Target, PhiH1 repressor-like protein: MRKPGDWMQNPTDERILEVLNTGLELGPSTIARNIDRHRTGVSRRLSVLTDYGLAKQVDDGYYAITDLGEQYLEGELDASELDESANGH

Starting nanobody (VHH): QVQLVESGGGSVQAGGSLRLSCVASGDIDIIRQMGWFRQAPGKEREGVAALIVIRGKTYYADSVKGRFTVSLDNAKNTVYLQMNSLKPEDTALYYCAAALAVFKGPLKPSNYNYWGQGTQVTVSA

Co-folded model of the target and the binder:
Amino acid sequence: MRKPGDWMQNPTDERILEVLNTGLELGPSTIARNIDRHRTGVSRRLSVLTDYGLAKQVDDGYYAITDLGEQYLEGELDASELDESANGH
Amino acid sequence: QVQLVESGGGSVQAGGSLRLSCVASGDIDIIRQMGWFRQAPGKEREGVAALIVIRGKTYYADSVKGRFTVSLDNAKNTVYLQMNSLKPEDTALYYCAAALAVFKGPLKPSNYNYWGQGTQVTVSA
């Protein structure tokens, strides 16, 4: 069973990770279309997922899931134990 | 996959200094946090110091604060633990560890994914 953190906005965050878990490197517009969400909302969630280490930016405008993101989807990670990586409060 | 190799342990008199090194190899780009841990005989493994790779922010156990300094040399993929003013209670097997994300408990062993085999530090009175 997945163990989300309070910082997550599900189901949107999980749907983003699930699309990226196909192994593709995707942009916010493509992800948004495939999960039936607005592009700007997906872009914001991608930034947050990246800061917590579940996704990564691989080029300008493209994202991939990380090993940690895969562990989250498999229920092997407690996302409530994560903190922001790059920007701090 | 990440491999961690510690070195620099040894015996020293109380008040002395040692510098531990931890060389990381393999998929090192995935490492977000590095930590130093120690375990004395008959005791549980405890966190000593940690460093967030991107930000350089450091954390220390109260028992070593002001005496130990953790640092990172990105060019050499090496994390150091400078241990000054050593005390007999610092005697332990010291481990280097790496985490794949930044965790709220930076000194909590269960948050670390990769571990070295340890280097012994012995401080005599």
């Amino acid at each position: 069973m997945r163990k989300p953190g309070d910082w997550m906005q599900n189901p949107t965050d999980e749907r983003i990770l699930e699309v990226l878990n196909t192994g593709l490197e995707l942009g916010p517009s493509t992800i948004a279309r495939n999960i039936d969400r607005h592009r700007t909302g997906v872009s914001r969630r991608l930034s947050v997922l990246t800061d917590y280490g579940l996704a990564k930016q691989v080029d300008d405008g493209y994202y991939a899931i990380t090993d940690l993101g895969e562990q989250y989807l498999e229920g092997e990670l407690d996302a409530s134990e994560l903190d922001e990586s790059a920007n701090g409060h | 996959q990440v491999q961690l190799v510690e070195s620099g342990g040894g015996s020293v008199q109380a008040g002395g200094s040692l510098r531990l090194s931890c060389v990381a190899s393999g998929d090192i780009d995935i490492i977000r946090q590095m930590g130093w841990f120690r375990q004395a005989p008959g005791k549980e493994r405890e966190g000593v110091a940690a460093l967030i790779v991107i930000r350089g922010k450091t954390y220390y156990a109260d028992s070593v604060k002001g005496r130990f300094t953790v640092s990172l040399d990105n060019a050499k993929n090496t994390v150091y633990l400078q241990m000054n003013s050593l005390k007999p209670e610092d005697t332990a097997l010291y481990y280097c560890a790496a985490a794949l994300a930044v965790f709220k408990g930076p000194l909590k062993p269960s948050n670390y994914n990769y571990w070295g085999q340890g280097t012994q530090v012995t401080v005599s009175a």

The nanobody initially meets the target through CDR3. Its Leu100 rests on target Leu68, in a helix, while its Val102, Phe103 and Lys104 lie along a stretch of loop and helix running from target Leu77 to Asp83. Residues are numbered sequentially along each chain, without an antibody numbering scheme. Every structure here is a prediction, and every binding outcome is inferred from those predictions rather than measured. Each step modifies the baseline, meaning the best design so far, and is compared with it.

## Step 1: V102M

The CDR3 replacement V102M ranks worse than the starting design. Binder Val102 forms a backbone-to-backbone hydrogen bond with target Asp83, whereas the methionine variant cannot be placed reliably on the target. Methionine has the same backbone groups, so the cause may be its longer, more flexible side chain.

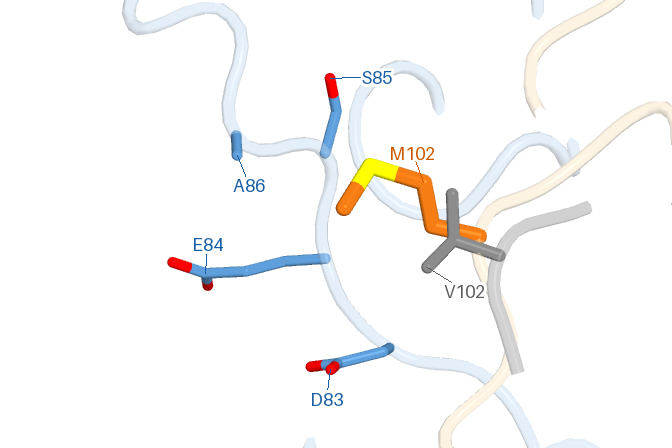
V102M beside target Asp83 to Ala86, with the old side chain in gray, the new one in orange and target residues in blue. These views use one predicted model apiece and draw its polar contacts as dashes; the description keeps to bonds found in a majority of the models.

## Step 2: V102R

V102R is also predicted to impair binding. Arginine might seem a natural partner for target Asp83, but the existing bond runs between backbones, and the variant has no dependable binding mode. Valine's short, branched side chain may help keep this segment extended for pairing.

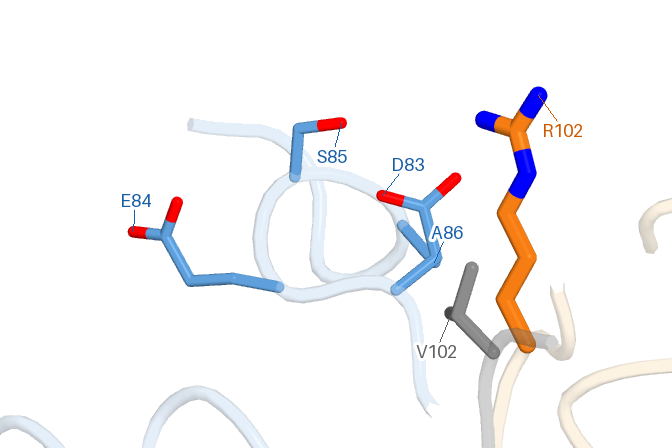
V102R with target Asp83, Glu84, Ser85 and Ala86.

## Step 3: A101L

With A101L in CDR3, the design ranks worse. Binder Ala101 only grazes target Tyr52, Leu68 and Leu82. A larger hydrophobic group could in principle tighten that contact, yet leucine leaves the complex uncertain, which suggests there is little spare room.

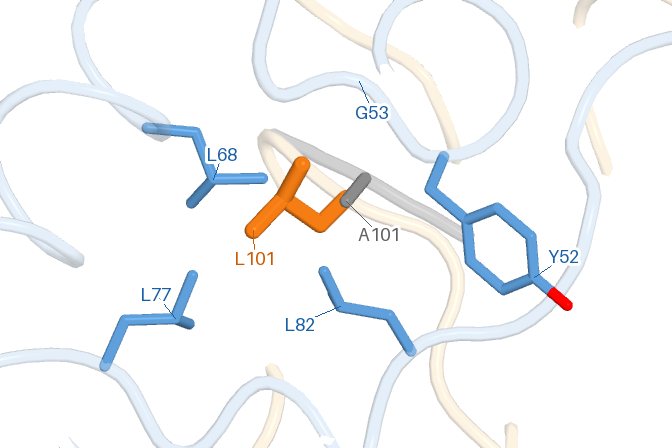
A101L laid onto the earlier design's pose, near target Tyr52, Leu68 and Leu82.

## Step 4: I54R and L100H

Pairing I54R in CDR2 with L100H in CDR3 gives a design predicted to bind worse. Binder Ile54 has no consistent contact, while Leu100 lies against target Leu68. No convincing pose emerges for the variant. Polar histidine may suit that leucine poorly, although either replacement could be responsible.

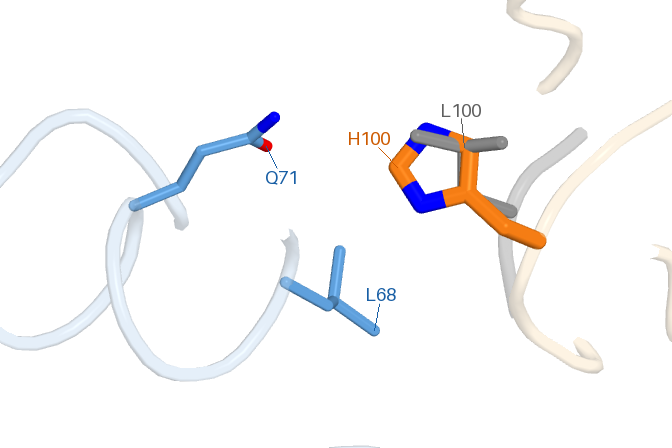
L100H beside target Leu68 and Gln71.

## Step 5: R32T and K104H

R32T in CDR1 and K104H in CDR3 together rank worse. Binder Arg32 merely brushes target Thr50 and Asp51. Lys104 is much more involved: it hydrogen-bonds to the backbones of target Ser80 and Glu81 and lies along Glu81, Leu82 and Asp83. The variant's placement is unreliable, perhaps because histidine lacks lysine's reach, but the two effects cannot be separated.

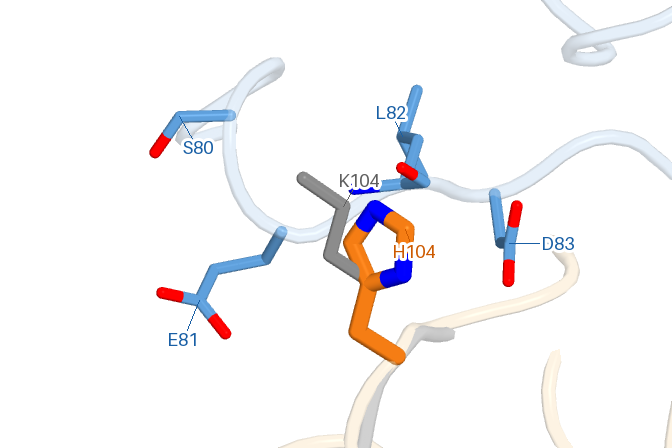
K104H laid onto the earlier design's pose, with target Ser80 to Asp83.

## Step 6: I54A and V102Y

I54A in CDR2 plus V102Y in CDR3 is predicted to impair binding, so the starting design remains the baseline. Binder Ile54 has no regular contact to lose, while Val102 pairs with the backbone of target Asp83. The variant does not dock convincingly, which fits a dislike of larger residues at 102 without isolating it.

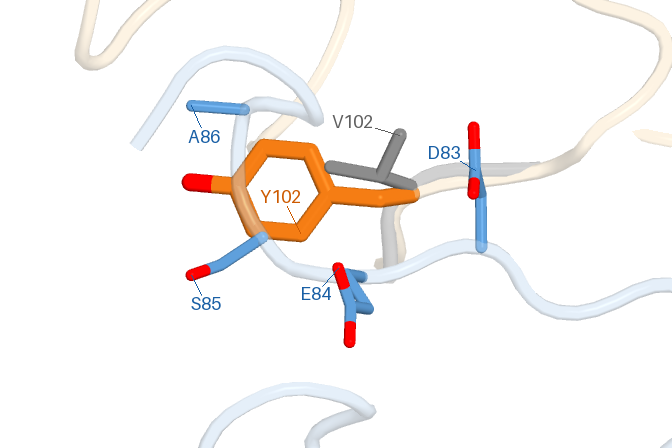
V102Y next to target Asp83 to Ala86.

## Step 7: I52S and N113Q

With I52S in CDR2 and N113Q in CDR3, the design ranks far better and becomes the baseline. Binder position 52 has no consistent target contact before or after. Asn113 has none either, but Gln113 rests against target Leu68 and hydrogen-bonds to Gln71. Glutamine's extra methylene plausibly brings its amide within reach of the helix, although Ser52 may contribute indirectly.

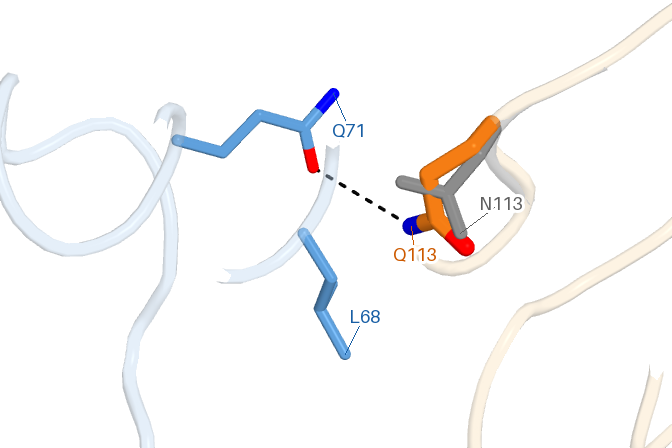
N113Q with target Leu68 and Gln71, the old binder laid onto the new pose.

## Step 8: I30V, R55I and Y114H

I30V, R55I and Y114H, in CDR1, CDR2 and CDR3 respectively, rank far worse than the new baseline. Binder Ile30 presses against target Lys56, which the shorter valine hardly reaches. Position 55 trades a faint contact with target Ser85 for packing against Ala86, and histidine does not keep Tyr114's hydrogen bond to target Asp67. The bonds from binder Val102 to target Asn87 and from binder Gln113 to target Gln71 also disappear. These losses appear to outweigh the new packing.

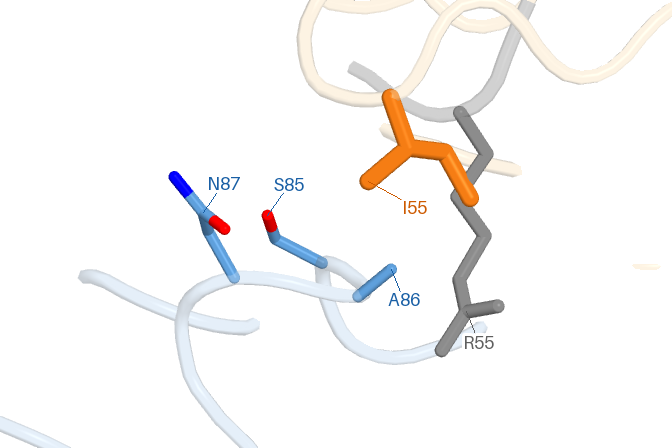
R55I near target Ser85, Ala86 and Asn87.

## Step 9: A101L and Y114I

A design carrying A101L and Y114I, both in CDR3, is predicted to bind far worse. In the baseline, binder Ala101 sits against target Leu82 and Tyr114 bonds to target Asp67. The variant has no trustworthy pose. Leucine at 101 already ranks worse alone, and isoleucine has no hydroxyl to offer the aspartate, so both may contribute.

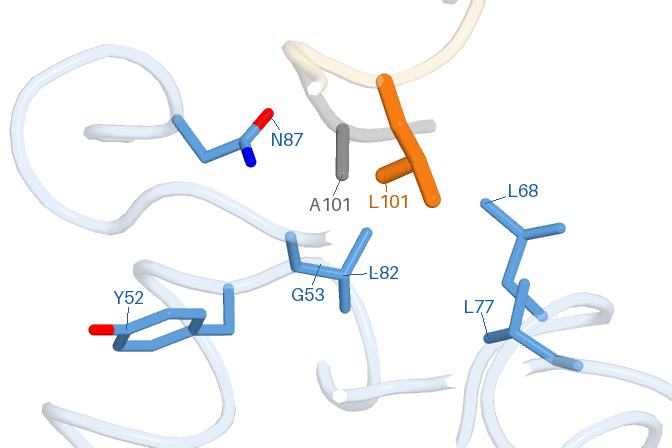
A101L among target Tyr52, Leu68, Leu77 and Leu82.

## Step 10: F103W, K104S and Y114L

The CDR3 replacements F103W, K104S and Y114L rank far worse. Binder Phe103 nestles against target Leu77, Glu81 and Leu82, Lys104 holds the target's Ser80 to Asp83 segment, and Tyr114 reaches its Asp67. Enlarging the ring, shortening the lysine and removing the tyrosine hydroxyl leaves the complex unresolved, with no single cause identifiable.

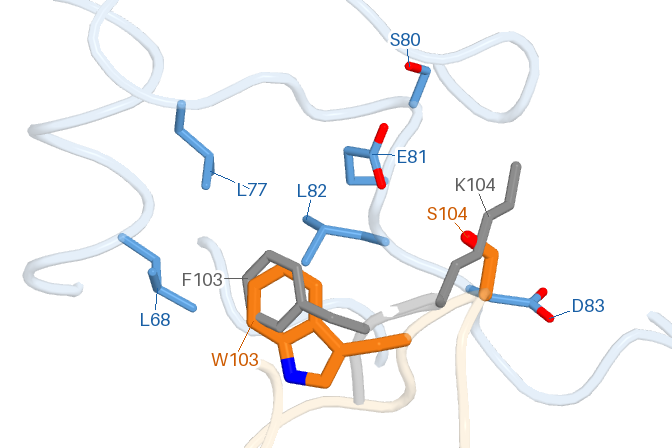
K104S and F103W with target Leu68, Leu77 and Ser80 to Asp83.

## Step 11: R55S

R55S in CDR2 is predicted to improve binding and is carried forward. Binder Arg55 only skims target Ser85, and serine makes no lasting contact, so the contacts do not explain the gain. One possibility is that a long, charged side chain at the rim costs more than it contributes when it lacks a firm partner.

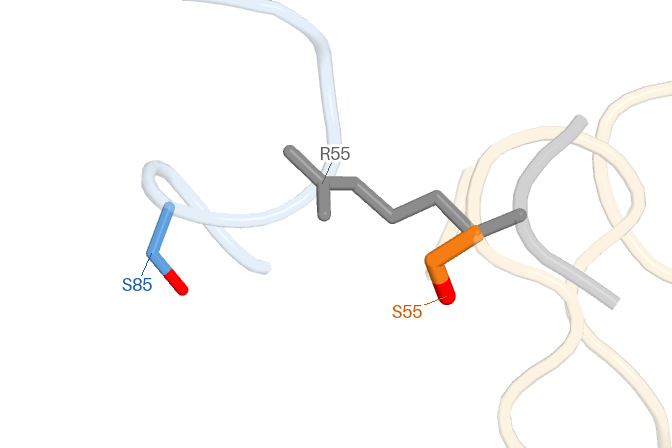
R55S beside target Ser85.

## Step 12: M34V

M34V in CDR1 leaves the ranking essentially unchanged and is not adopted. Neither methionine nor valine engages the target consistently from this position, in keeping with the neutral result.

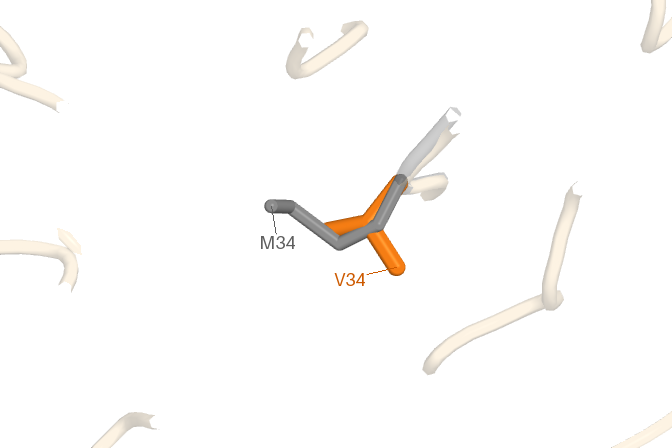
M34V, with no target residue close enough to be drawn.

## Step 13: V102A and Q113R

Predicted binding is far worse with V102A and Q113R in CDR3. In this baseline, binder Val102 leans on target Ala86 and makes backbone hydrogen bonds to Asp83 and Asn87, while binder Gln113 meets target Leu68 and Gln71. The variant cannot be positioned with confidence. Alanine offers less packing surface, and arginine may fit poorly where a neutral amide sits.

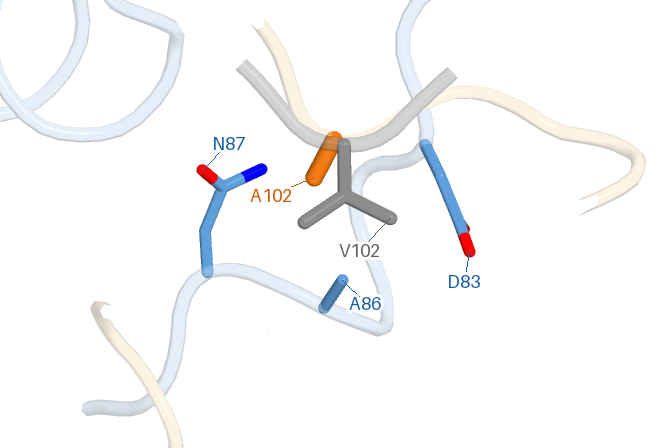
V102A with target Asp83, Ala86 and Asn87.

## Step 14: R32N and F103W

R32N in CDR1 combined with F103W in CDR3 ranks far worse. Binder Arg32 has only marginal contact with target Thr50 and Asp51, whereas Phe103 is seated on target Leu77, Glu81 and Leu82. No reliable complex is predicted for the variant. Tryptophan's bulk is a plausible cause, though it is not tested alone.

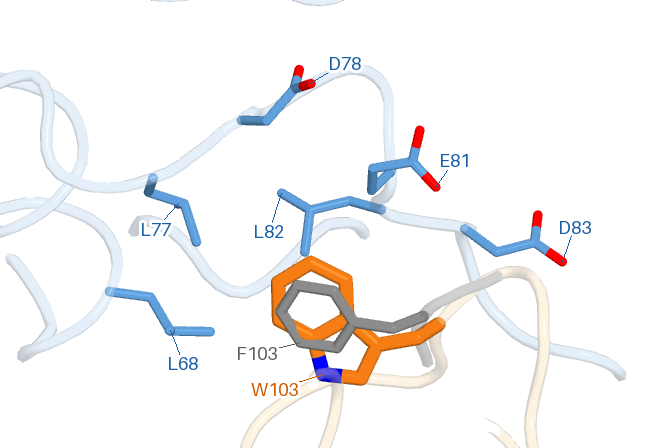
F103W near target Leu77, Glu81 and Leu82.

## Step 15: R32N, I54H and F103M

R32N, I54H and F103M, one in each CDR, are predicted to impair binding severely. Binder Arg32 is peripheral, as is Ile54, which now grazes target Ala86 and Asn87. Methionine stays hydrophobic but lacks the flat ring that Phe103 lays on target Leu77 and Leu82. The variant's pose is again uncertain, so shape may matter at 103, although the other replacements could share the blame.

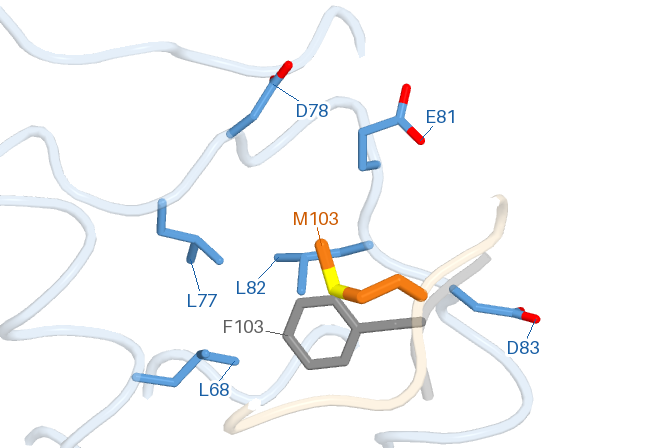
F103M beside target Leu77, Glu81 and Leu82.

## Step 16: L100Y and Y114R

The design with L100Y and Y114R in CDR3 ranks far worse. Binder Leu100's packing against target Leu68 gives way to glancing contacts with Gly53, Asp67 and Leu68. Arg114 finds no stable partner, despite a charge complementary to target Asp67, to which the tyrosine bonds. Binder Phe103 picks up target Leu68 while Ala101 loses target Leu82, suggesting that the loop settles differently.

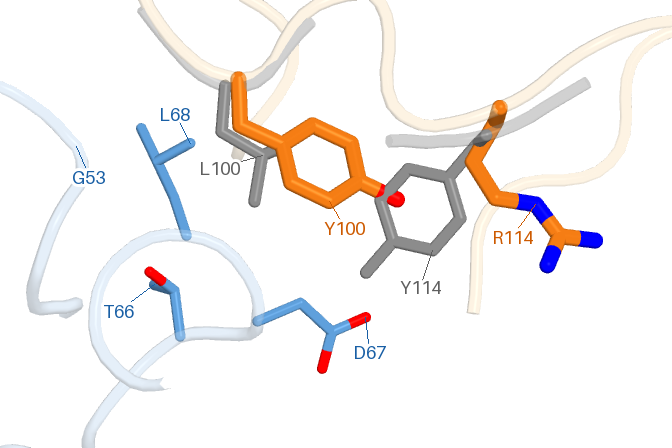
L100Y and Y114R with target Gly53, Thr66, Asp67 and Leu68.

## Step 17: L100V, K104L and Y114D

Together in CDR3, L100V, K104L and Y114D are predicted to impair binding greatly. The variant has no credible docking, and each replacement offers a possible reason. Valine has less reach toward target Leu68, leucine lacks lysine's amine for hydrogen bonding near target Ser80, and aspartate puts a negative charge where tyrosine bonds to target Asp67.

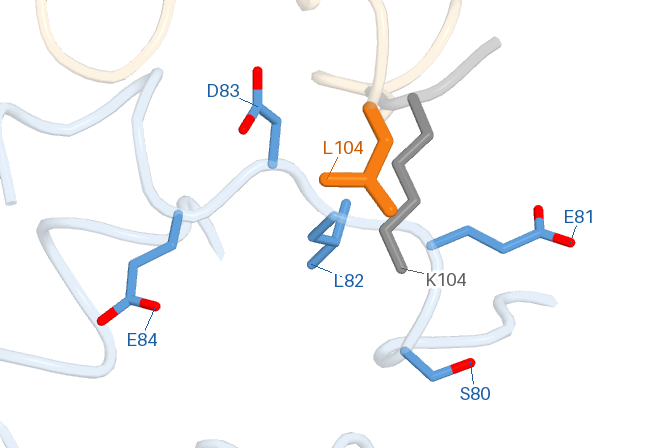
K104L along target Ser80 to Glu84.

## Step 18: R32Q and Y114R

R32Q in CDR1 with Y114R in CDR3 ranks far worse. The nanobody shifts, and its residue 32 brushes target Ser85 and Asn87 instead of Thr50 and Asp51. Arg114 replaces tyrosine's hydrogen bond to target Asp67 with a salt bridge. Target Glu81 gains a salt bridge from binder Lys108 and a hydrogen bond from binder Asn111.

Meanwhile, target Lys56 loses its salt bridge with binder Asp27 and its packing with Ile30, and binder Ala101 comes off target Leu82. The new polar contacts apparently cannot compensate for losing the original seating.

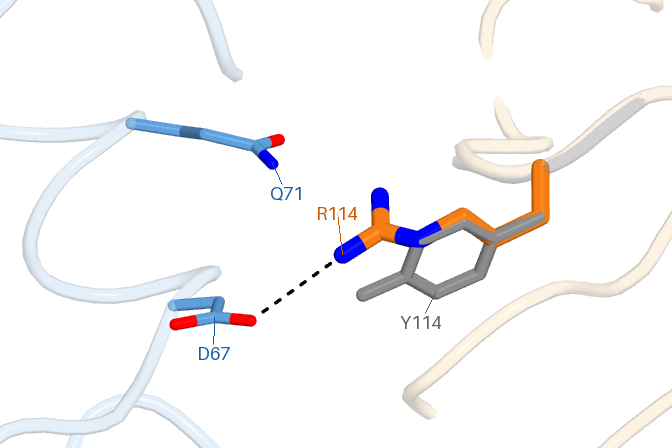
Y114R with target Asp67 and Gln71, the old binder laid onto the new pose.

## Step 19: M34V, S52V and G105N

With M34V in CDR1, S52V in CDR2 and G105N in CDR3, the design is predicted to bind better and becomes the baseline. None of these positions contacts the target consistently, before or after. Binder Lys108, however, gains a salt bridge to target Glu81, this time without losses elsewhere. An indirect effect on loop shape is plausible. M34V alone is neutral in step 12, but the gain cannot be assigned to any one replacement.

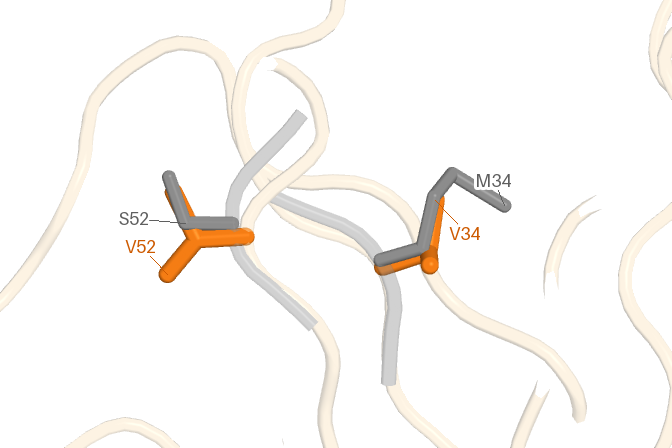
M34V and S52V, with no target residue near enough to be drawn.

## The resulting design

The best design overall comes from step 19: QVQLVESGGGSVQAGGSLRLSCVASGDIDIIRQVGWFRQAPGKEREGVAALVVISGKTYYADSVKGRFTVSLDNAKNTVYLQMNSLKPEDTALYYCAAALAVFKNPLKPSNYQYWGQGTQVTVSA

It carries M34V, I52V, R55S, G105N and N113Q relative to the start, ranks far better than that design, and has a confidently predicted interface.

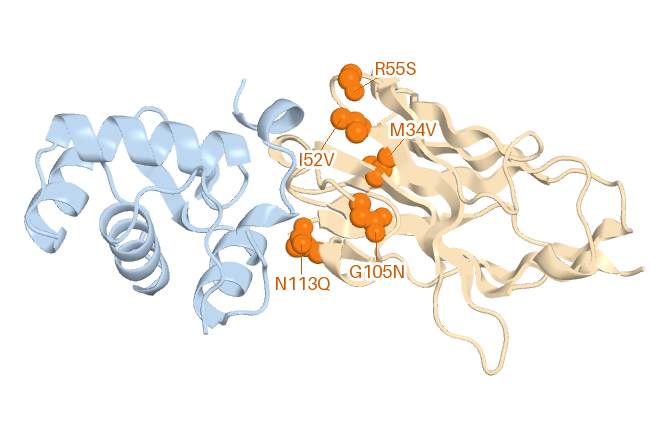
The whole final complex, with the target in pale blue, the binder in pale orange and side chains that differ from the start as orange spheres.

## What the target wants

The predictions favor an interface carried by CDR3. At its center, binder Leu100 covers target Leu68, a small Ala101 fits against target Leu82, and the Phe103 ring rests on target Leu77, Glu81 and Leu82. Binder Val102 and Lys104 pair with the backbones of target Asp83 and Glu81 respectively, with a compact, branched side chain favored at 102 and a long one that can donate a hydrogen bond at 104.

Around that center, the favored design places a glutamine at 113 to reach target Leu68 and Gln71, a tyrosine at 114 to bond to target Asp67, and a lysine at 108 opposite target Glu81. In CDR1, acidic Asp27 and hydrophobic Ile30 hold target Lys56. Positions with little direct contact also matter, since serine ranks better than arginine at 55.

The clearest things to avoid are larger side chains at 101 and 102, where single replacements rank worse. Every design that replaces Leu100, Phe103, Lys104 or Tyr114 also ranks worse, though always with other replacements present. The predictions favor adding polar contacts at the edge while the central packing, the backbone pairing and the hold on target Lys56 stay intact.